# Antibody design against a clostridial stress responsive protein

Target, the stress responsive protein from Clostridia: MLKHIVLYKLNEEGLKNLDKIKNNFLSMRGKIDGLLSVECGADVLKSERSFDFALVCEFENLESFKAYKTHPVHLPVKEYMHTVVESSKSCDFIE

Starting Fv (heavy chain HC and light chain LC, each numbered sequentially): VH: EVQLVESGGNLVQPGGSLRLSCEVSGFTFDNYVSSWVRQAPGQGLEWLSIIISDKNKNYAESVKDRFTISRPDSKNTLYLQMNSLRAEDTGTYFCARTEFFLHILNTVWGQGTTVTVSS VL: DIQMTQSPSSLSASVGDRVTITCQASQDIDTYLNWYQQKPGKAPKLLIYGAAVLETGVSSKFSGSGSGTHFTLTISSLQPEDIATYYCQQKYSKRYSFGGGTKVEIK

Predicted starting complex, target first:
């Protein structure tokens, strides 16, 4: 099982639309083969080293994660995020 | 269906100004980006400007400091204020809009409005 | 700015031919690439977004592929209604540059 984690810093438009960003990611649930879970949310601590929003996905394996990257359900969500993200960091690991 | 109609294209002398409008109608979503694109006669498409929000706008270097994109929140209208016009600004001006809702993306273009800059 | 080099600049093919158009980016643009069709005197029409996702209502004879710096638009069987100029556009940077276009004609 592969865990995909992304931390986002958002521009002012993204910060105004945190609920919509969350709903966009959640709308992928059940629509992509091998995508086992989608969890996400806005940061609540607001510390100096905090990011603004986090995404945590679980995939069956590396092959289903690679298919997700270009999946037509994922790409519109990715395109909107691209307009509202200032920077991001990711970590992808297998347990 | 979203529809876009550009207006305001005209004949103008070099150094003049015009304001183009792009009126948005039909069923719309509130998460969107808007842009202006032009095409000189017989030439390719040239991206000019995008507005993501009032504080997040970008311009092509060729029009930076002369053109201003805006979209007042209370109206379904996109504007392009064009100042210090030059002969090379002659062309057809299109507006485009990309809307986002959940896992859906939709891009729509207007039919264009013609600007001619000549003495 | 990101330079988009489109090739060929023009091509002429027979009805029924498979046509391939390429677009090269000056830097990695991930999948943030659109393909447009423009017929003379008309507005551009979106064919493909995200390098490979077909826009609603667009014929499946069009397909796109690629990521990073090299992208391809394919027309599986060229027909007279496909005579047009085709453009790629990157949307990775917020300065959405276009390729120079590819004019497609029937010989």

All structures were computed, and every statement about binding was inferred from them, not measured.

## CDR-L1 and the other contact loops

The first step, LC Y32W, was strongly disfavored by the calculation. Like the tyrosine, LC Trp32 lay against the target's Lys78, Glu79 and His82 (residues without HC or LC are the target's). LC Lys91 gained a salt bridge to Glu79, but LC Tyr92 stopped packing against His82, and HC Asn31 lost its hydrogen bond to Lys20. The larger ring may have shifted the fit, and the starting design stayed.

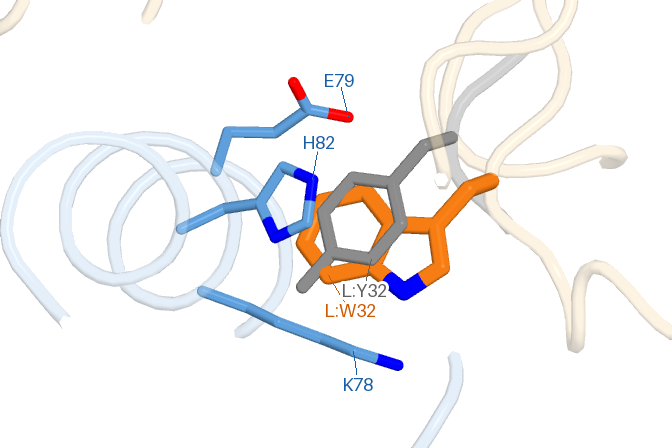
LC Y32W beside Lys78, Glu79 and His82, with the old side chain gray, the new one orange and target residues blue. The close-ups each come from a single predicted structure, whose polar contacts are dashed; only those that persist from model to model count as bonds in the text.

HC L102P + LC G50R came out far behind in the prediction, with no reliable binding pose. HC Leu102 had touched Asn23 and Ser27 and made a backbone hydrogen bond to Asn24. Proline restricts the backbone and lacks an amide hydrogen, while arginine added bulk near Leu75 and Glu79. Either could have been responsible.

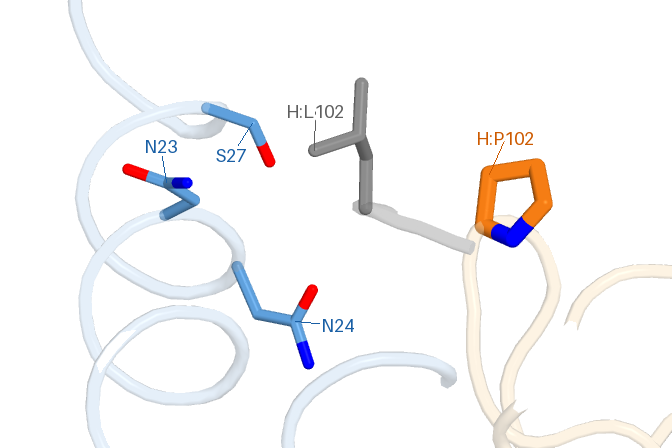
HC L102P overlaid on the earlier pose, with Asn23, Asn24 and Ser27.

LC Y32F + K94F was predicted to bind more tightly and became the best design so far. LC Phe32 kept the tyrosine's partners without its hydroxyl. In CDR-L3, LC Lys94 had rested on Thr83, whereas phenylalanine also reached His82. Two hydrophobic rings around that histidine plausibly helped, though neither swap was tested alone.

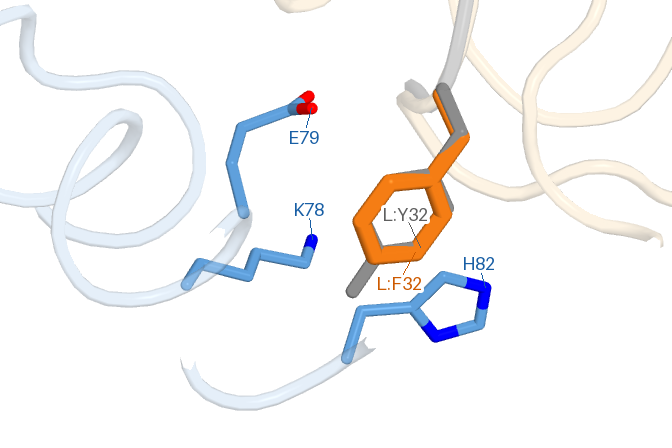
LC Y32F with Lys78, Glu79 and His82.

The predicted effect of HC N31D + LC T31V + LC F94K was negative. HC Asp31 traded hydrogen bonds to Asn17, Lys20 and Tyr80 for a salt bridge to Lys20, while HC Asp30 lost its own bridge to that lysine. Valine could not keep LC Thr31's hydrogen bond to Lys78, and LC Lys94 bonded to the His82 backbone in place of ring packing. The new polar contacts apparently did not repay these losses.

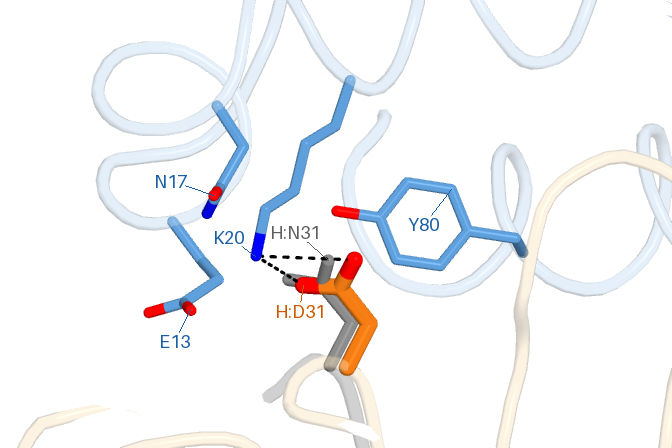
HC N31D with Glu13, Asn17, Lys20 and Tyr80.

## CDR-H3

HC H103V was predicted to be harmless, though no improvement, and was not kept. The histidine had hydrogen-bonded to Ser27 and touched Lys31 and Val73; valine simply nestled against Ser27 and Val73. That hydrogen bond therefore seemed dispensable.

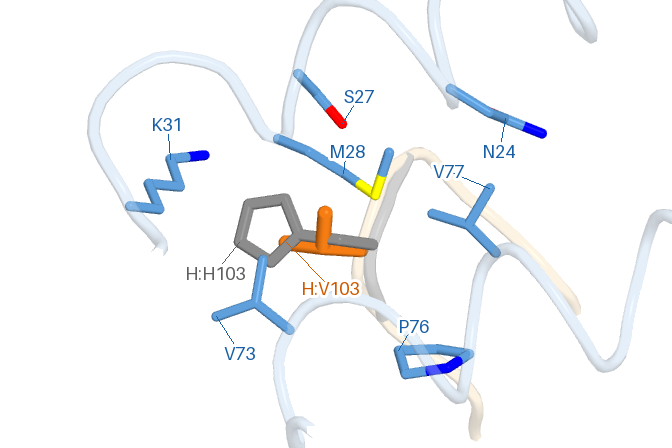
HC H103V with Asn24, Ser27, Met28, Lys31, Val73, Pro76 and Val77.

HC F100Y + F101Y + H103V came out ahead in the prediction and was carried forward. HC Tyr100 kept the phenylalanine's place on Glu79 and Tyr80, HC Tyr101 still only grazed Asn24, and HC Val103 now also reached Met28. LC Gly50 gained a backbone hydrogen bond to Glu79. Since the valine alone had been neutral, one or both tyrosines probably contributed, perhaps because hydroxyls suited these polar surroundings.

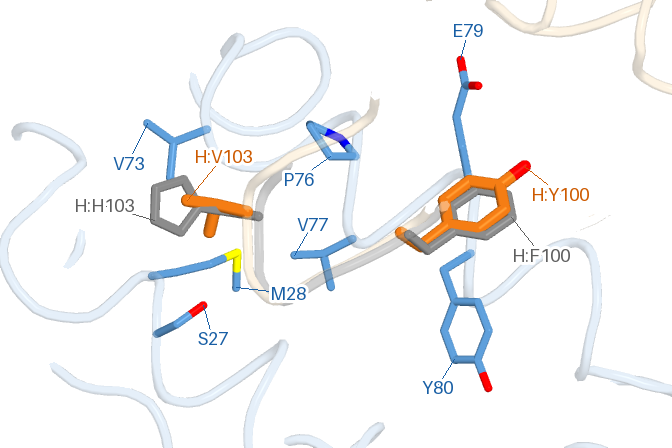
HC H103V and F100Y with Ser27, Met28, Val73, Pro76, Val77, Glu79 and Tyr80.

HC L105Y was predicted to bind more weakly than the best design so far. Leucine had covered Pro76 and Glu79, but tyrosine held only Glu79. HC Leu102 and Val103 also lost their packing on Ser27, suggesting that the larger ring displaced the loop.

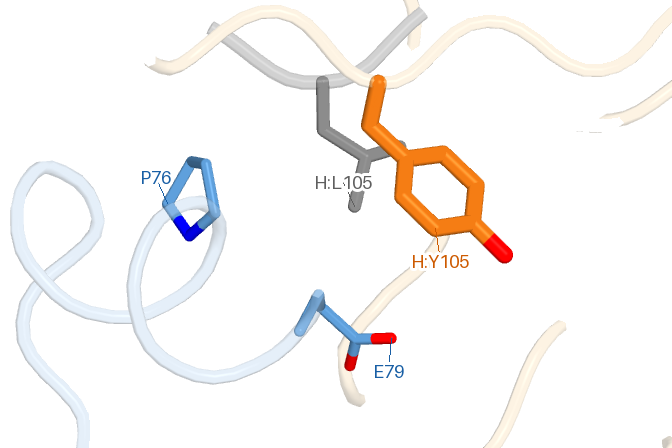
HC L105Y with Pro76 and Glu79.

## The light chain around Leu75 and Lys78

LC A52V was favored by the calculation and became the best design so far. This CDR-L2 alanine had made no steady contact, and valine only brushed Thr70 and Leu75. Elsewhere, LC Thr31 settled against Leu75, and HC Tyr100 gained Thr83 and a backbone hydrogen bond to Lys20. HC Asp30 lost its salt bridge, and HC Leu102 loosened from Asn23 and Asn24. The benefit may have come from this reseating, since the valine's own contacts explained little.

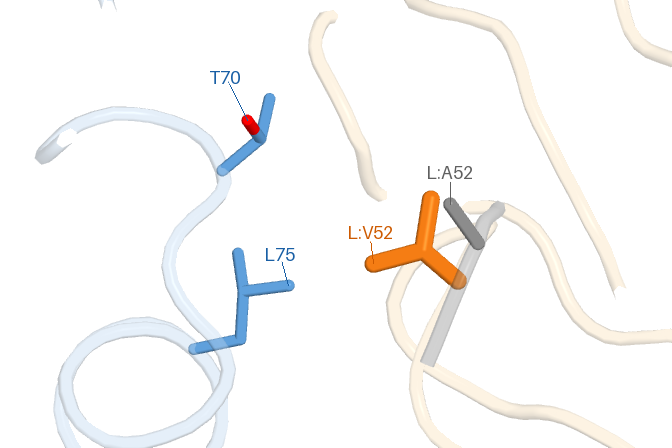
LC A52V with Thr70 and Leu75.

The calculation disfavored HC S53N + HC L102N + LC G50M. The HC swaps changed little, leaving position 53 on Glu13 and position 102 skimming Lys20 and Asn24. LC Met50 pressed against Leu75, Lys78 and Glu79, where glycine had hardly reached the target. Its neighbors lost ground: LC Thr31 let go of its Lys78 hydrogen bond, LC Phe32 of Glu79, and LC Tyr49 of Pro76. Filling that space probably crowded them.

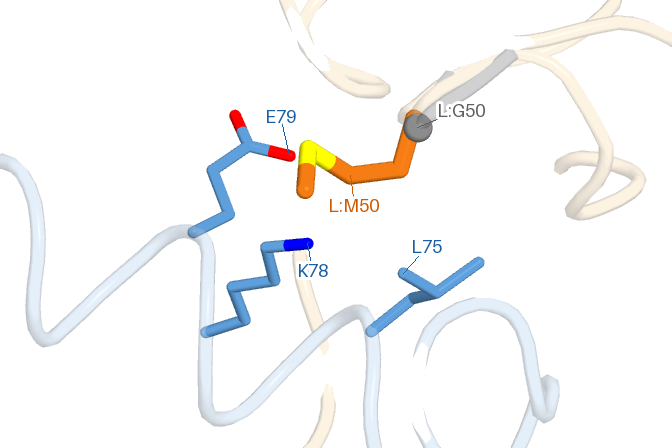
LC G50M with Leu75, Lys78 and Glu79.

LC T31I + K91T was predicted to be very harmful. LC Ile31 touched Leu75 and Lys78 but had no hydroxyl to bond with the lysine. LC Thr91 kept the backbone hydrogen bond to His82 but lost the salt bridge to Glu79. Both swaps removed polar partners of charged target residues, a likely cost.

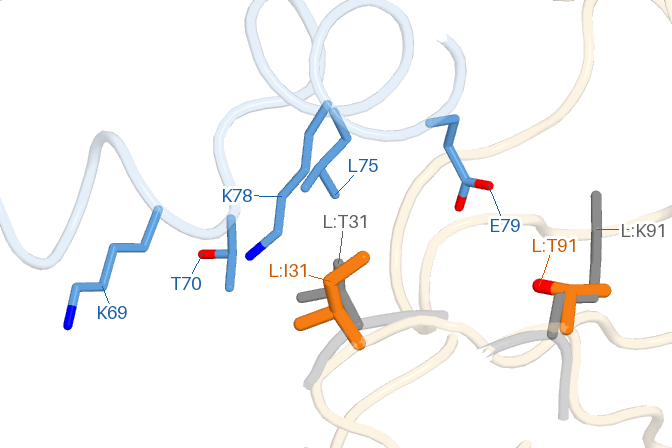
LC T31I and K91T with Lys69, Thr70, Leu75, Lys78 and Glu79.

## Both chains along the helical face

HC N31I + Y100E + V103M was strongly disfavored by the calculation, which found no dependable pose. Isoleucine removed the amide that had bonded to Asn17, and methionine lengthened a side chain that only skimmed the target. Glutamate replaced the ring lying on Glu79, Tyr80 and Thr83, possibly bringing like charges together. The swaps' separate effects remained unknown.

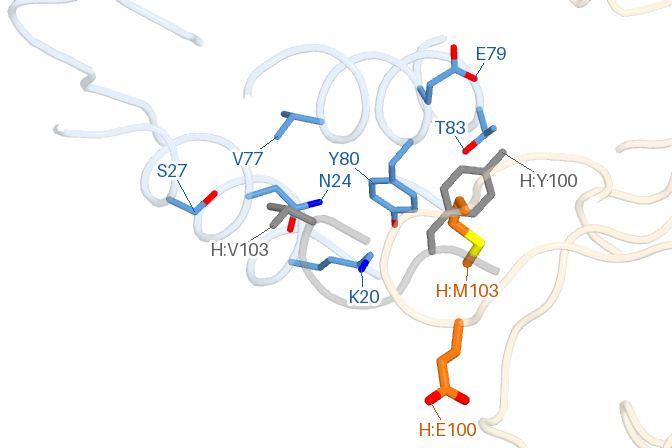
HC V103M and Y100E overlaid on the earlier pose, with Lys20, Asn24, Ser27, Val77, Glu79, Tyr80 and Thr83.

For HC S53K + LC G50Q + LC V53Y, the predicted effect was strongly negative, and the pose was again uncertain. Lysine might have complemented Glu13, which HC Ser53 had touched. Both LC swaps, however, added bulk beside Leu75, so crowding was a plausible cause.

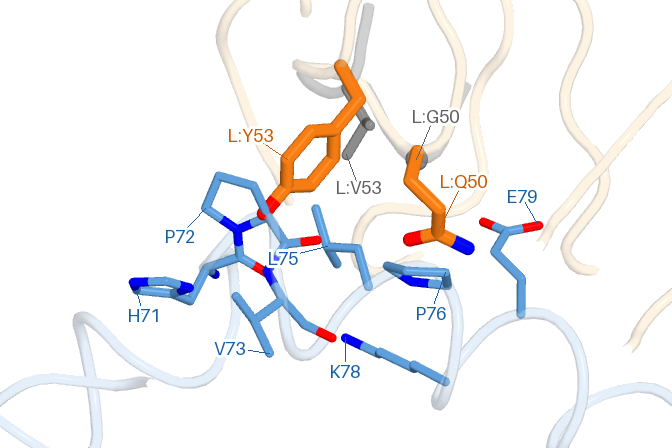
LC V53Y and G50Q overlaid on the earlier pose, with His71, Pro72, Val73, Leu75, Pro76, Lys78 and Glu79.

LC T31Y + F32Q + V53I fell far behind in the prediction and could not be placed with confidence. It enlarged two residues resting on Leu75, replaced the threonine bonded to Lys78, and exchanged the ring over Lys78, Glu79 and His82 for a flexible amide. No single cause could be picked out.

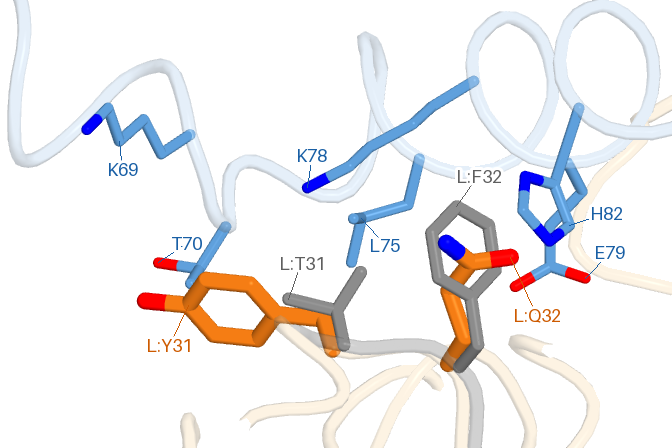
LC F32Q and T31Y overlaid on the earlier pose, with Lys69, Thr70, Leu75, Lys78, Glu79 and His82.

LC T31V + F32Y + F94H was predicted to bind more weakly. LC Val31 lost the Lys78 hydrogen bond, LC Tyr32 lost Glu79, and LC His94 kept His82 but not Thr83. HC Asp30 and Asn31 regained polar contacts with Lys20, which apparently did not compensate.

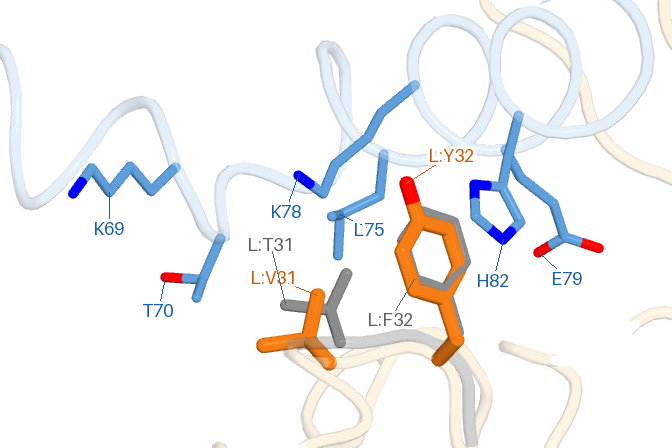
LC F32Y and T31V with Lys69, Thr70, Leu75, Lys78, Glu79 and His82.

HC N106R + LC T31I was predicted to be very harmful. Neither residue at HC 106 made steady contact with the target. LC Ile31 again packed without hydrogen-bonding to Lys78, and HC Tyr100 lost Lys20 and Thr83. This pointed toward the isoleucine, although arginine could have disturbed CDR-H3 indirectly.

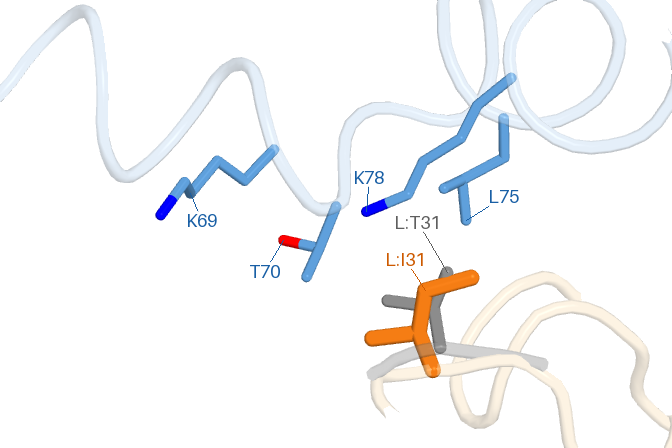
LC T31I with Lys69, Thr70, Leu75 and Lys78.

HC Y100H + LC V52T + LC Y92S came out behind in the prediction. LC Thr52 brushed Thr70 and Leu75 as valine had, and LC Ser92 kept the backbone hydrogen bond to His82. The clearest change was at HC His100, which stayed on Glu79 and Tyr80 but lost Thr83 and the backbone bond to Lys20. The smaller ring may have filled this site less well.

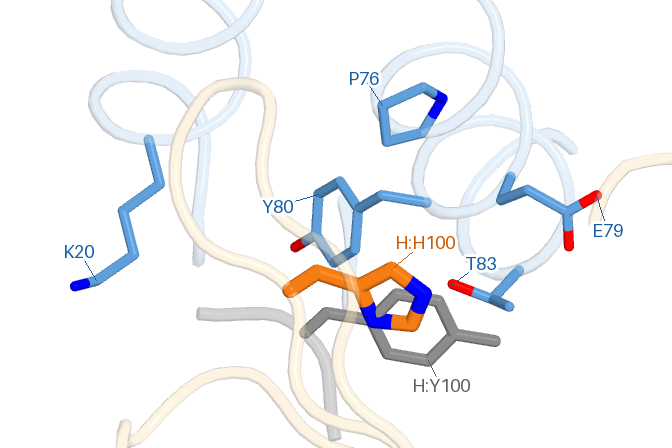
HC Y100H with Lys20, Pro76, Glu79, Tyr80 and Thr83.

## The interface as a whole

The best design overall carried HC F100Y + F101Y + H103V and LC Y32F + A52V + K94F. It came out far ahead of the start in the prediction, with a confidently modelled interface.

Final design: VH: EVQLVESGGNLVQPGGSLRLSCEVSGFTFDNYVSSWVRQAPGQGLEWLSIIISDKNKNYAESVKDRFTISRPDSKNTLYLQMNSLRAEDTGTYFCARTEYYLVILNTVWGQGTTVTVSS VL: DIQMTQSPSSLSASVGDRVTITCQASQDIDTFLNWYQQKPGKAPKLLIYGAVVLETGVSSKFSGSGSGTHFTLTISSLQPEDIATYYCQQKYSFRYSFGGGTKVEIK

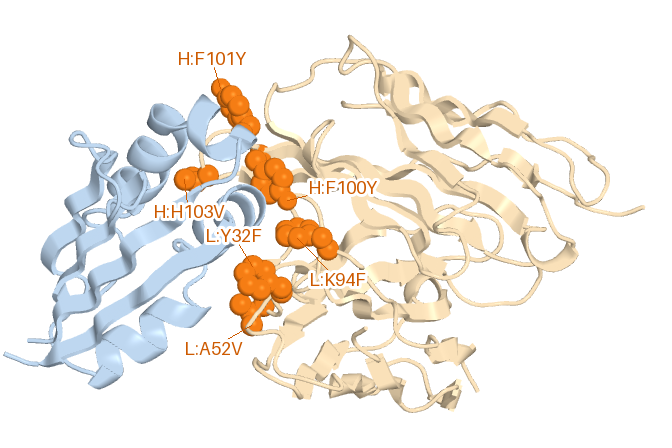
The final complex, with the target pale blue, the binder pale orange and the changed side chains as orange spheres.

The predictions favored a binder centered on the target's helix from Leu75 to Thr83, covered by aromatic rings: phenylalanines at LC 32 and 94 around His82, tyrosine at HC 100 over Glu79 and Tyr80, and LC Tyr49 on Pro76. Compact aliphatic residues suited HC 105 and LC 52. The favored design also gave polar residues partners, with LC Asp30 and Thr31 at Lys78, LC Lys91 at Glu79, and HC Asn31 at Asn17.

The predictions argued against larger rings at LC 32 and HC 105. Every variant that replaced LC Gly50 or Thr31 also fell behind, although always alongside other swaps. They thus favored leaving room at LC 50 and keeping a small hydroxyl-bearing side chain beside Lys78.